Engineer: The target is a sigma factor-like helix-turn-helix DNA-binding protein from Lentzea, possibly just one domain of it: MTTRGTRTPGAGLVADALSALEPEHRVVVVRAFYGGESVTELSAALGLSRAVVKFRLHLGLHAFRKALQENGVMES

The starting binder is an antibody Fv: VH: EVKLVESGGGLVQPGGSRKLSCAASGFTFSKYFMAWVRQAPGKGPEWVAFITPKGKNIYYADTVTGRFTISRENAKNTLYLEMSSLRSEDTAMYYCARQNFIGLFFLPFDYWGQGTSVTVSS VL: DVVMTQTPLSLPVSLGDQASISCRSSQSLKIYGGGSALHWYLQKPGQSPKLLIYKGSNRFSGVPDRFSGSGSGTDFTLKISRVEAEDLGVYFCSQNLLGNTTFGGGTKLEIK

Modelled complex:
């Protein structure tokens, strides 16, 4: 049994994979992909340059894909 | 042609057990996420259980946790739902449905079976 | 949980009419790339749900172009430009933003 914020298909897999990310990477990945916020909007909201947001997204997505592969959601 | 066929439903008394099966054909079963979704009469559908393509991870709705067990046999292209401690609120049409994960998103359930009816009454 | 609210509950029409069905979510469903994690299904009498529209506005394979989806954020609309007899049934919206799927209660499209 896993601890999740929801009771639905896939939510635990996504939540588990996101929990493997460093917090600073997780926040930009979640807000960009599952919140639809642009790099410019995230830059303003987080007080970070657009370059830092892009960098955190790059690292965060790499880690996220790896975690999804380990959970069996994605193949290599 | 993608085809999903459920079986194993019927009338059962409260506290009883039932095992549902879903036979899949027309696609590479082992590459898809599979789910059970139920629909009580006159209501919208409700997701029940979900299993990854290789069976590595399994998730349940809170309403069924501890009572239902989802499983799959990829060699037989078959999905299962074992139900125990059945209650009147479990009365529904039970569908199997497939789902994919593309571009970091789950796609919606694109194909559903025709369903098998489970009625729990005293 | 993300609550999906559909209106109207019943929509009587004459064949050839335009029909509009509304779906509202309790949270924003915006996703990367400008779409939404919002989908539409039709359940004809005696049948299982069939996917019509995914990610807010994309027609699923084989769905006629008289069906269109629009909206974003929390407010979504399904339009049928000219209702045909085969379009009658119950329409459901659903969301699966983080993989958690919830459905609306349905809108019955029926003949006046």
């Amino acid at each position: 049994m896993t601890t999740r914020g929801t009771r639905t298909p896939g939510a635990g897999l996504v939540a588990d994979a996101l929990s493997a990310l460093e917090p600073e990477h997780r926040v930009v990945v979640v807000r960009a992909f599952y919140g639809g916020e642009s790099v410019t909007e995230l830059s303003a909201a987080l007080g970070l340059s657009r370059a830092v947001v892009k960098f955190r997204l790059h690292l965060g997505l790499h880690a996220f894909r790896k975690a999804l592969q380990e959970n069996g959601v994605m193949e290599s | 042609e993608v085809k999903l066929v459920e079986s194993g439903g019927g009338l059962v008394q409260p506290g009883g057990s039932r095992k549902l099966s879903c036979a899949a054909s027309g696609f590479t079963f082992s590459k898809y996420f599979m789910a059970w979704v139920r629909q009580a009469p006159g209501k919208g559908p409700e997701w029940v259980a979900f299993i990854t393509p290789k069976g590595k991870n399994i998730y349940y709705a809170d309403t069924v946790t501890g009572r239902f067990t989802i499983s799959r046999e990829n060699a037989k292209n078959t999905l299962y739902l074992e139900m125990s401690s059945l209650r009147s609120e479990d009365t529904a049409m039970y569908y199997c449905a497939r789902q994919n994960f593309i571009g970091l998103f789950f796609l919606p359930f694109d194909y559903w079976g025709q369903g098998t009816s489970v009625t729990v009454s005293s | 949980d993300v609550v999906m609210t559909q209106t109207p509950l019943s929509l009587p029409v004459s064949l050839g009419d335009q029909a509009s069905i509304s779906c509202r979510s309790s949270q924003s469903l915006k996703i990367y790339g400008g779409g939404s994690a919002l989908h539409w299904y039709l359940q004809k009498p005696g049948q299982s749900p069939k996917l019509l529209i995914y990610k807010g506005s994309n027609r699923f394979s084989g769905v006629p172009d008289r069906f269109s989806g629009s909206g974003s954020g929390t407010d979504f609309t399904l339009k049928i430009s000219r209702v045909e007899a085969e379009d009658l049934g119950v329409y459901f919206c659903s969301q699966n933003l983080l993989g958690n799927t919830t459905f609306g209660g349905g809108t019955k499209l029926e003949i006046k």

How does it sit?

Analyst: All structures and binding outcomes here are predictions from modelled complexes, not measurements. Binder residues are marked HC (heavy chain) or LC (light chain), numbered sequentially along each chain. In CDR-H3, HC Phe101 lies against target Leu68, Val73 and Met74, while HC Leu104 meets target Phe33 and Phe64. CDR-H2 covers target Leu13, and the light chain gathers around target Phe33 and Tyr34.

Engineer: Is binding impaired by HC Phe33Asp with LC Leu98Val?

Analyst: Yes, it is predicted to be severely impaired. HC Phe33 in CDR-H1 rests on target Val73, and LC Leu98 in CDR-L3 on target Tyr34. The mutant has no reliable pose. Putting charge against a hydrophobic residue or shortening the leucine could each be costly.

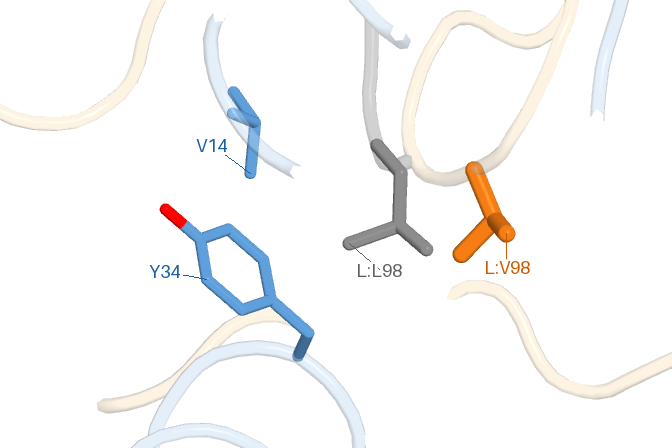
LC Leu98Val overlaid on the baseline pose near target Val14 and Tyr34, with the old side chain gray, the new one orange and target residues blue. Dashes in these pictures mark polar contacts in a single prediction; only those that persist from model to model count as bonds in the text.

Engineer: Are HC Phe101Val and LC Asn100Tyr likely to hurt the interaction?

Analyst: Yes, they are expected to hurt it badly. Valine has much less reach than the ring spanning target Leu68, Val73 and Met74, and tyrosine adds bulk where CDR-L3 makes a backbone hydrogen bond with target Pro9. No dependable pose emerges to separate those explanations.

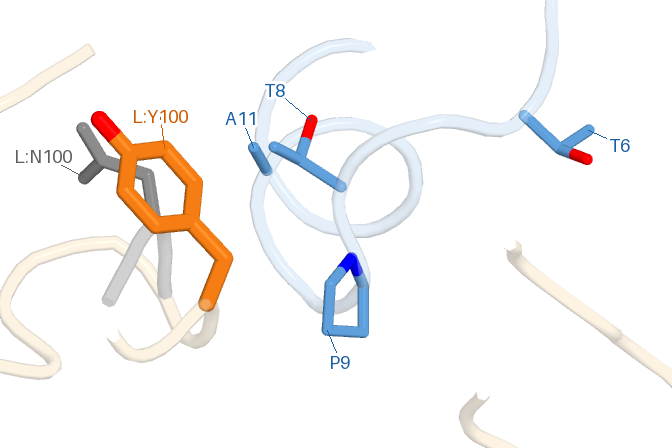
LC Asn100Tyr with target Thr6, Thr8, Pro9 and Ala11.

Engineer: In the model, do LC Tyr32Arg and LC Leu97Phe tighten or loosen the complex?

Analyst: They loosen the modelled complex greatly. LC Arg32 in CDR-L1 keeps the tyrosine's packing and backbone hydrogen bond with target Phe33, and LC Phe97 in CDR-L3 still meets target Tyr34. The contacts don't explain the drop.

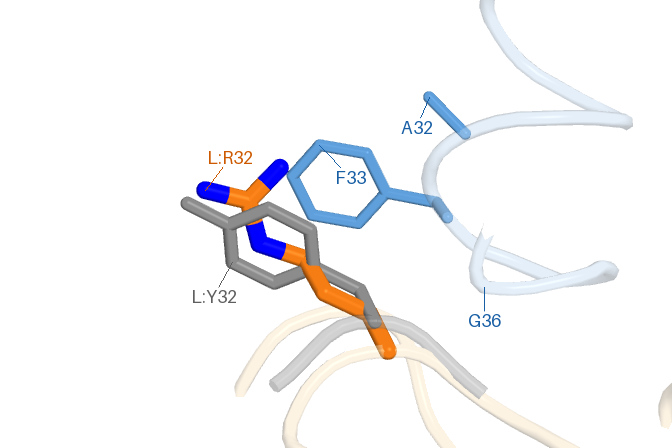
LC Tyr32Arg with target Ala32, Phe33 and Gly36.

Engineer: How does HC Thr52Val with HC Tyr59Phe fare against the baseline?

Analyst: About equally, by prediction. Both CDR-H2 swaps remove a hydroxyl. HC Val52 keeps target Leu13 and adds Gly72. HC Phe59 stays on target Gly12 and Leu13 but loses the hydrogen bond to Asp16, which therefore seems dispensable in this pairing.

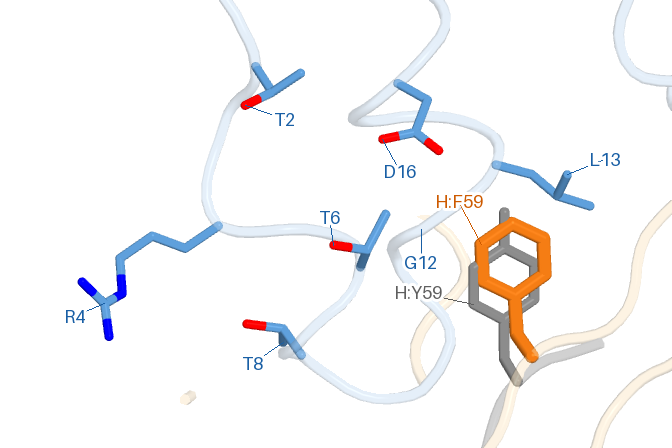
HC Tyr59Phe with target Gly12, Leu13 and Asp16.

Engineer: Is binding impaired by HC Phe50Val with LC Leu97Pro?

Analyst: No, predicted binding is enhanced, and this becomes the baseline. HC Val50 in CDR-H2 now only grazes target Leu13, as LC Pro97 does target Tyr34. But the pose shifts, bringing HC Phe101 onto target Val14 and HC Leu104 onto target Arg65. Less bulk may let CDR-H3 settle better.

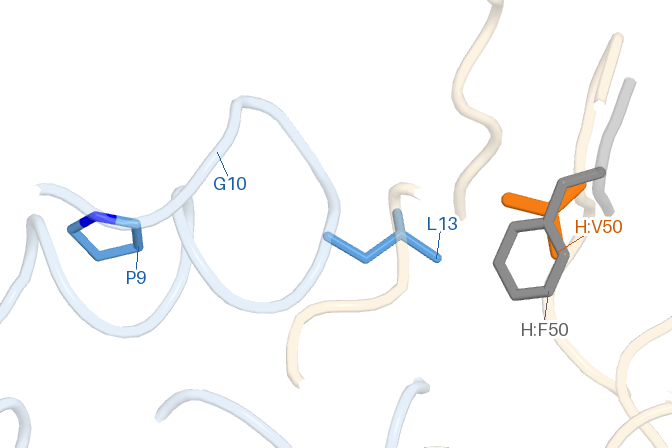
HC Phe50Val with target Pro9, Gly10 and Leu13.

Engineer: Is LC Ile31Ala likely to hurt?

Analyst: Yes, the prediction is worse. Either side chain at this CDR-L1 position merely brushes target Phe33 and Gly36, and LC Lys30 even gains a hydrogen bond to the target Gly36 backbone. The contacts offer no explanation, though isoleucine may support the loop's shape.

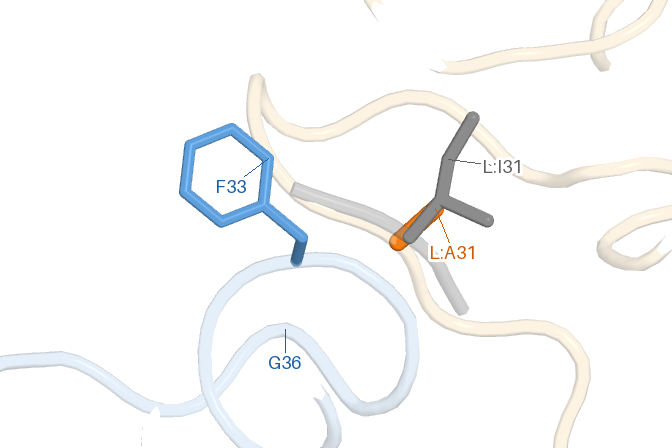
LC Ile31Ala with target Phe33 and Gly36.

Engineer: Does HC Thr52Val alone tighten or loosen the complex?

Analyst: Neither; predicted binding is about the same, although the pose moves. Threonine and valine are similar in shape and both touch target Leu13 and Gly72, so the hydroxyl appears to matter little. The baseline keeps threonine.

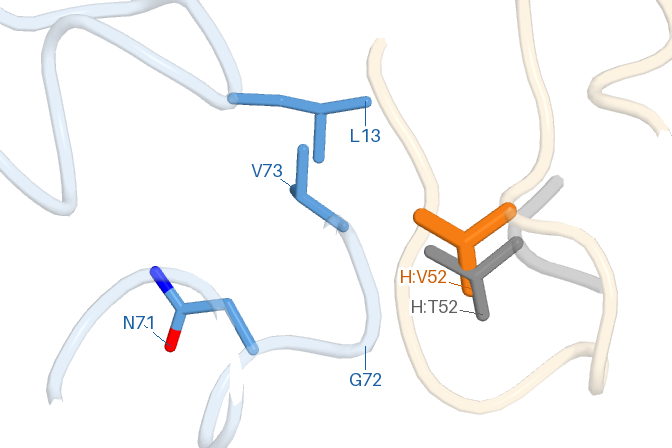
HC Thr52Val with target Leu13, Asn71, Gly72 and Val73.

Engineer: How does LC Pro97Leu fare?

Analyst: It fares better in the model and is carried forward. Leucine restores the packing against target Tyr34 that proline had nearly lost, and LC Lys30 picks up target Gly35. Only HC Phe50Val now differs from the start, so that swap earns the credit for the earlier gain.

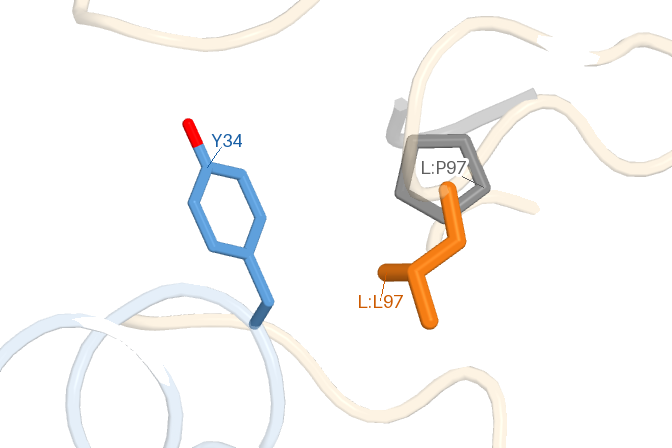
LC Pro97Leu with target Tyr34.

Engineer: Is binding impaired by HC Asn57His with HC Phe101Ile?

Analyst: Yes, heavily, according to the prediction. HC Asn57 in CDR-H2 hydrogen-bonds to the target Asn71 backbone, and HC Phe101 covers target Val14, Leu68 and Val73. Histidine changes the bonding geometry and isoleucine removes the ring, but the mutant can't be placed with confidence, so the cause is uncertain.

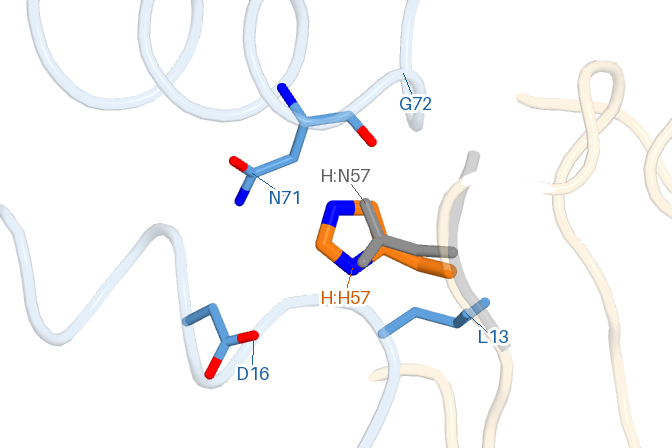
HC Asn57His with target Leu13, Asp16, Asn71 and Gly72.

Engineer: Are HC Tyr59Asp and HC Leu104Phe likely to hurt?

Analyst: No, they are expected to help, and both join the baseline. HC Asp59 gives up the tyrosine's contacts with target Ala11, Gly12, Leu13 and Asp16 for a salt bridge to Arg7. HC Phe104 keeps target Phe33, Phe64 and the backbone hydrogen bond to Tyr34, while also reaching Leu61, Arg65, Leu68 and Met74. Charge pairing and fuller hydrophobic packing could both contribute.

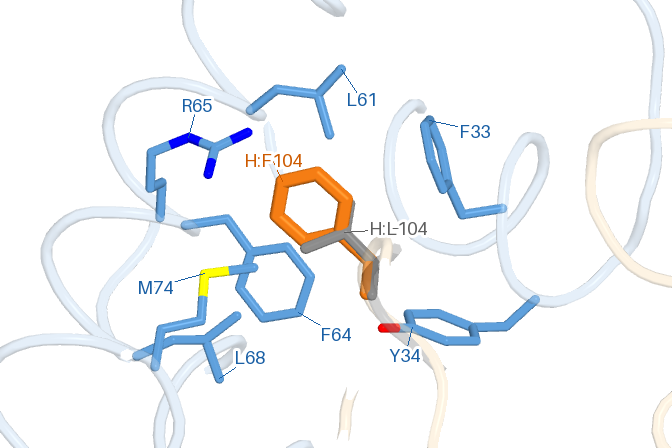
HC Leu104Phe with target Phe33, Tyr34, Leu61, Phe64, Arg65, Leu68 and Met74.

Engineer: Do HC Asp59Glu and HC Phe101Leu tighten or loosen the complex?

Analyst: They loosen it in the model. Glutamate retains the salt bridge to target Arg7, but HC Leu101 holds only target Val73 and Met74, losing Val14 and Leu68. HC Asn57 also loses its bond to target Asn71. The smaller residue at HC 101 is a plausible cause, though it isn't tested alone.

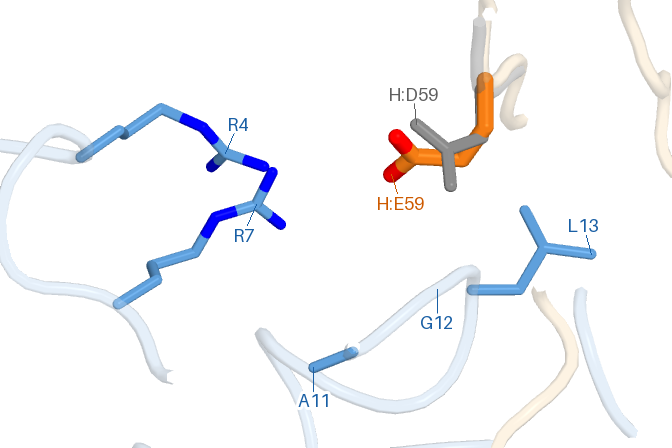
HC Asp59Glu with target Arg7, Gly12 and Leu13.

Engineer: How does HC Phe101Leu with HC Phe105Asn fare?

Analyst: Far worse, by prediction. The leucine again misses target Val14 and Leu68, and the HC Asn57 bond again disappears. HC Phe105 in CDR-H3 lies against target Phe33 and Tyr34, whereas asparagine finds no lasting contact. A small polar group probably suits those rings poorly.

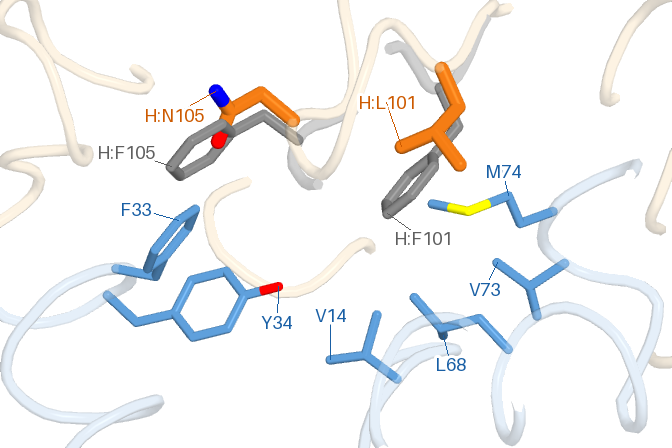
HC Phe101Leu and HC Phe105Asn with target Val14, Phe33, Tyr34, Leu68, Val73 and Met74.

Engineer: Is binding impaired by HC Phe33Ile with HC Phe104Leu?

Analyst: Yes, predicted binding falls sharply. HC Ile33 scarcely reaches target Val73, and HC Leu104 keeps target Phe33 and Phe64 but lets go of Leu61, Arg65, Leu68 and Met74. Both remain hydrophobic, which suggests size or shape matters too.

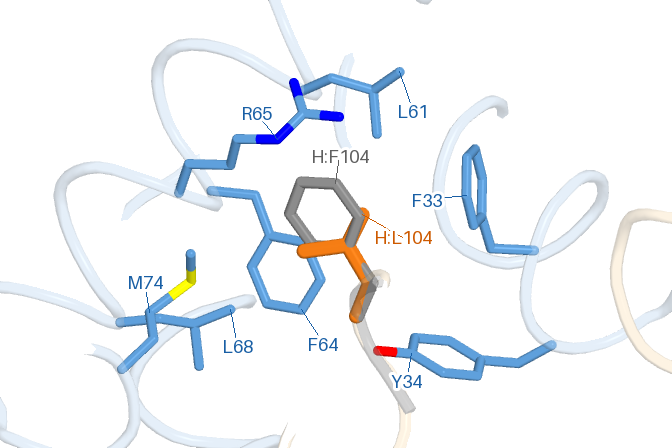
HC Phe104Leu with target Phe33, Leu61, Phe64, Arg65, Leu68 and Met74.

Engineer: Is HC Asn57Leu likely to hurt?

Analyst: Yes, weaker binding is expected. Leucine still touches target Leu13 and lies against Asn71, but it cannot replace the amide's hydrogen bond to the target Asn71 backbone. That bond seems worth more than added nonpolar contact.

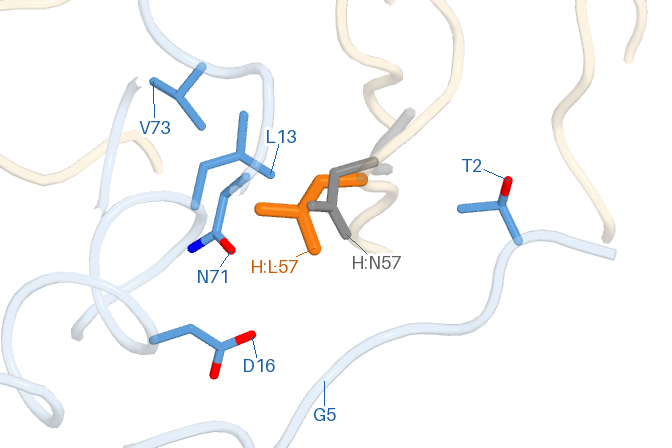
HC Asn57Leu with target Leu13, Asp16, Asn71 and Val73.

Engineer: Do HC Phe104Gly and LC Tyr32Ser tighten or loosen the complex?

Analyst: They loosen the modelled complex considerably. Glycine keeps the backbone bond to target Tyr34 but loses all the ring's packing. LC Ser32 retains both the backbone bond and contact with target Phe33. The emptied hydrophobic patch is the more visible loss, though either swap may contribute.

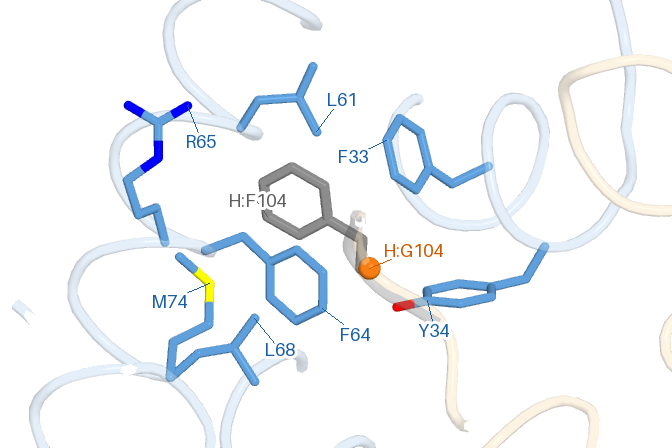
HC Phe104Gly with target Phe33, Tyr34, Leu61, Phe64 and Leu68.

Engineer: How does HC Phe104Thr fare?

Analyst: It fares worse in the prediction. Threonine keeps target Phe33, Phe64 and the backbone bond to Tyr34, but not Leu61, Arg65, Leu68 or Met74, and HC Phe101 slips off target Val14. As a lone swap, it supports the idea that this patch needs a large hydrophobic side chain.

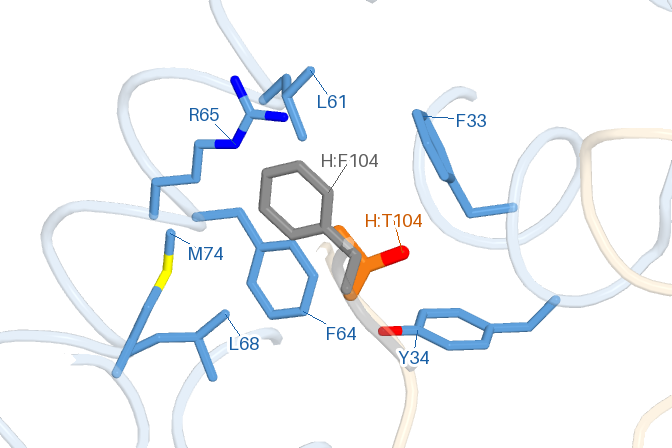
HC Phe104Thr with target Phe33, Tyr34, Leu61, Phe64, Arg65, Leu68 and Met74.

Engineer: Which design is best overall?

Analyst: The one carrying HC Phe50Val, HC Tyr59Asp and HC Leu104Phe. Its interface is modelled with confidence, and its predicted binding is far better than the start's: VH: EVKLVESGGGLVQPGGSRKLSCAASGFTFSKYFMAWVRQAPGKGPEWVAVITPKGKNIDYADTVTGRFTISRENAKNTLYLEMSSLRSEDTAMYYCARQNFIGFFFLPFDYWGQGTSVTVSS VL: DVVMTQTPLSLPVSLGDQASISCRSSQSLKIYGGGSALHWYLQKPGQSPKLLIYKGSNRFSGVPDRFSGSGSGTDFTLKISRVEAEDLGVYFCSQNLLGNTTFGGGTKLEIK

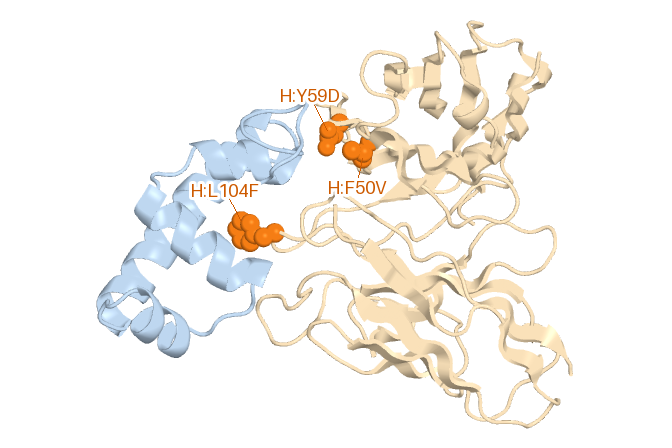
The whole final complex, with the target pale blue, the binder pale orange and side chains that differ from the start as orange spheres.

Engineer: What does this target want from a binder?

Analyst: The predictions favor large aromatic side chains in CDR-H3: HC Phe104 across target Phe33, Leu61, Phe64, Leu68 and Met74, HC Phe101 on target Val14, Leu68, Val73 and Met74, and HC Phe105 against target Phe33 and Tyr34. Every mutant that shrinks one of these rings does worse, though only HC 104 is tested alone.

Around that core, they favor the smaller valine at HC 50, asparagine at HC 57 to bond with the target Asn71 backbone, isoleucine at LC 31, and leucine at LC 97 against target Tyr34. With evidence only from paired swaps, they also favor HC Asp59 facing target Arg7 and keeping HC Phe33, LC Tyr32 and LC Leu98. HC 52 accepts threonine or valine. The main things to avoid are small or polar residues on the hydrophobic patch, a nonpolar residue at HC 57, and restoring the ring at HC 50.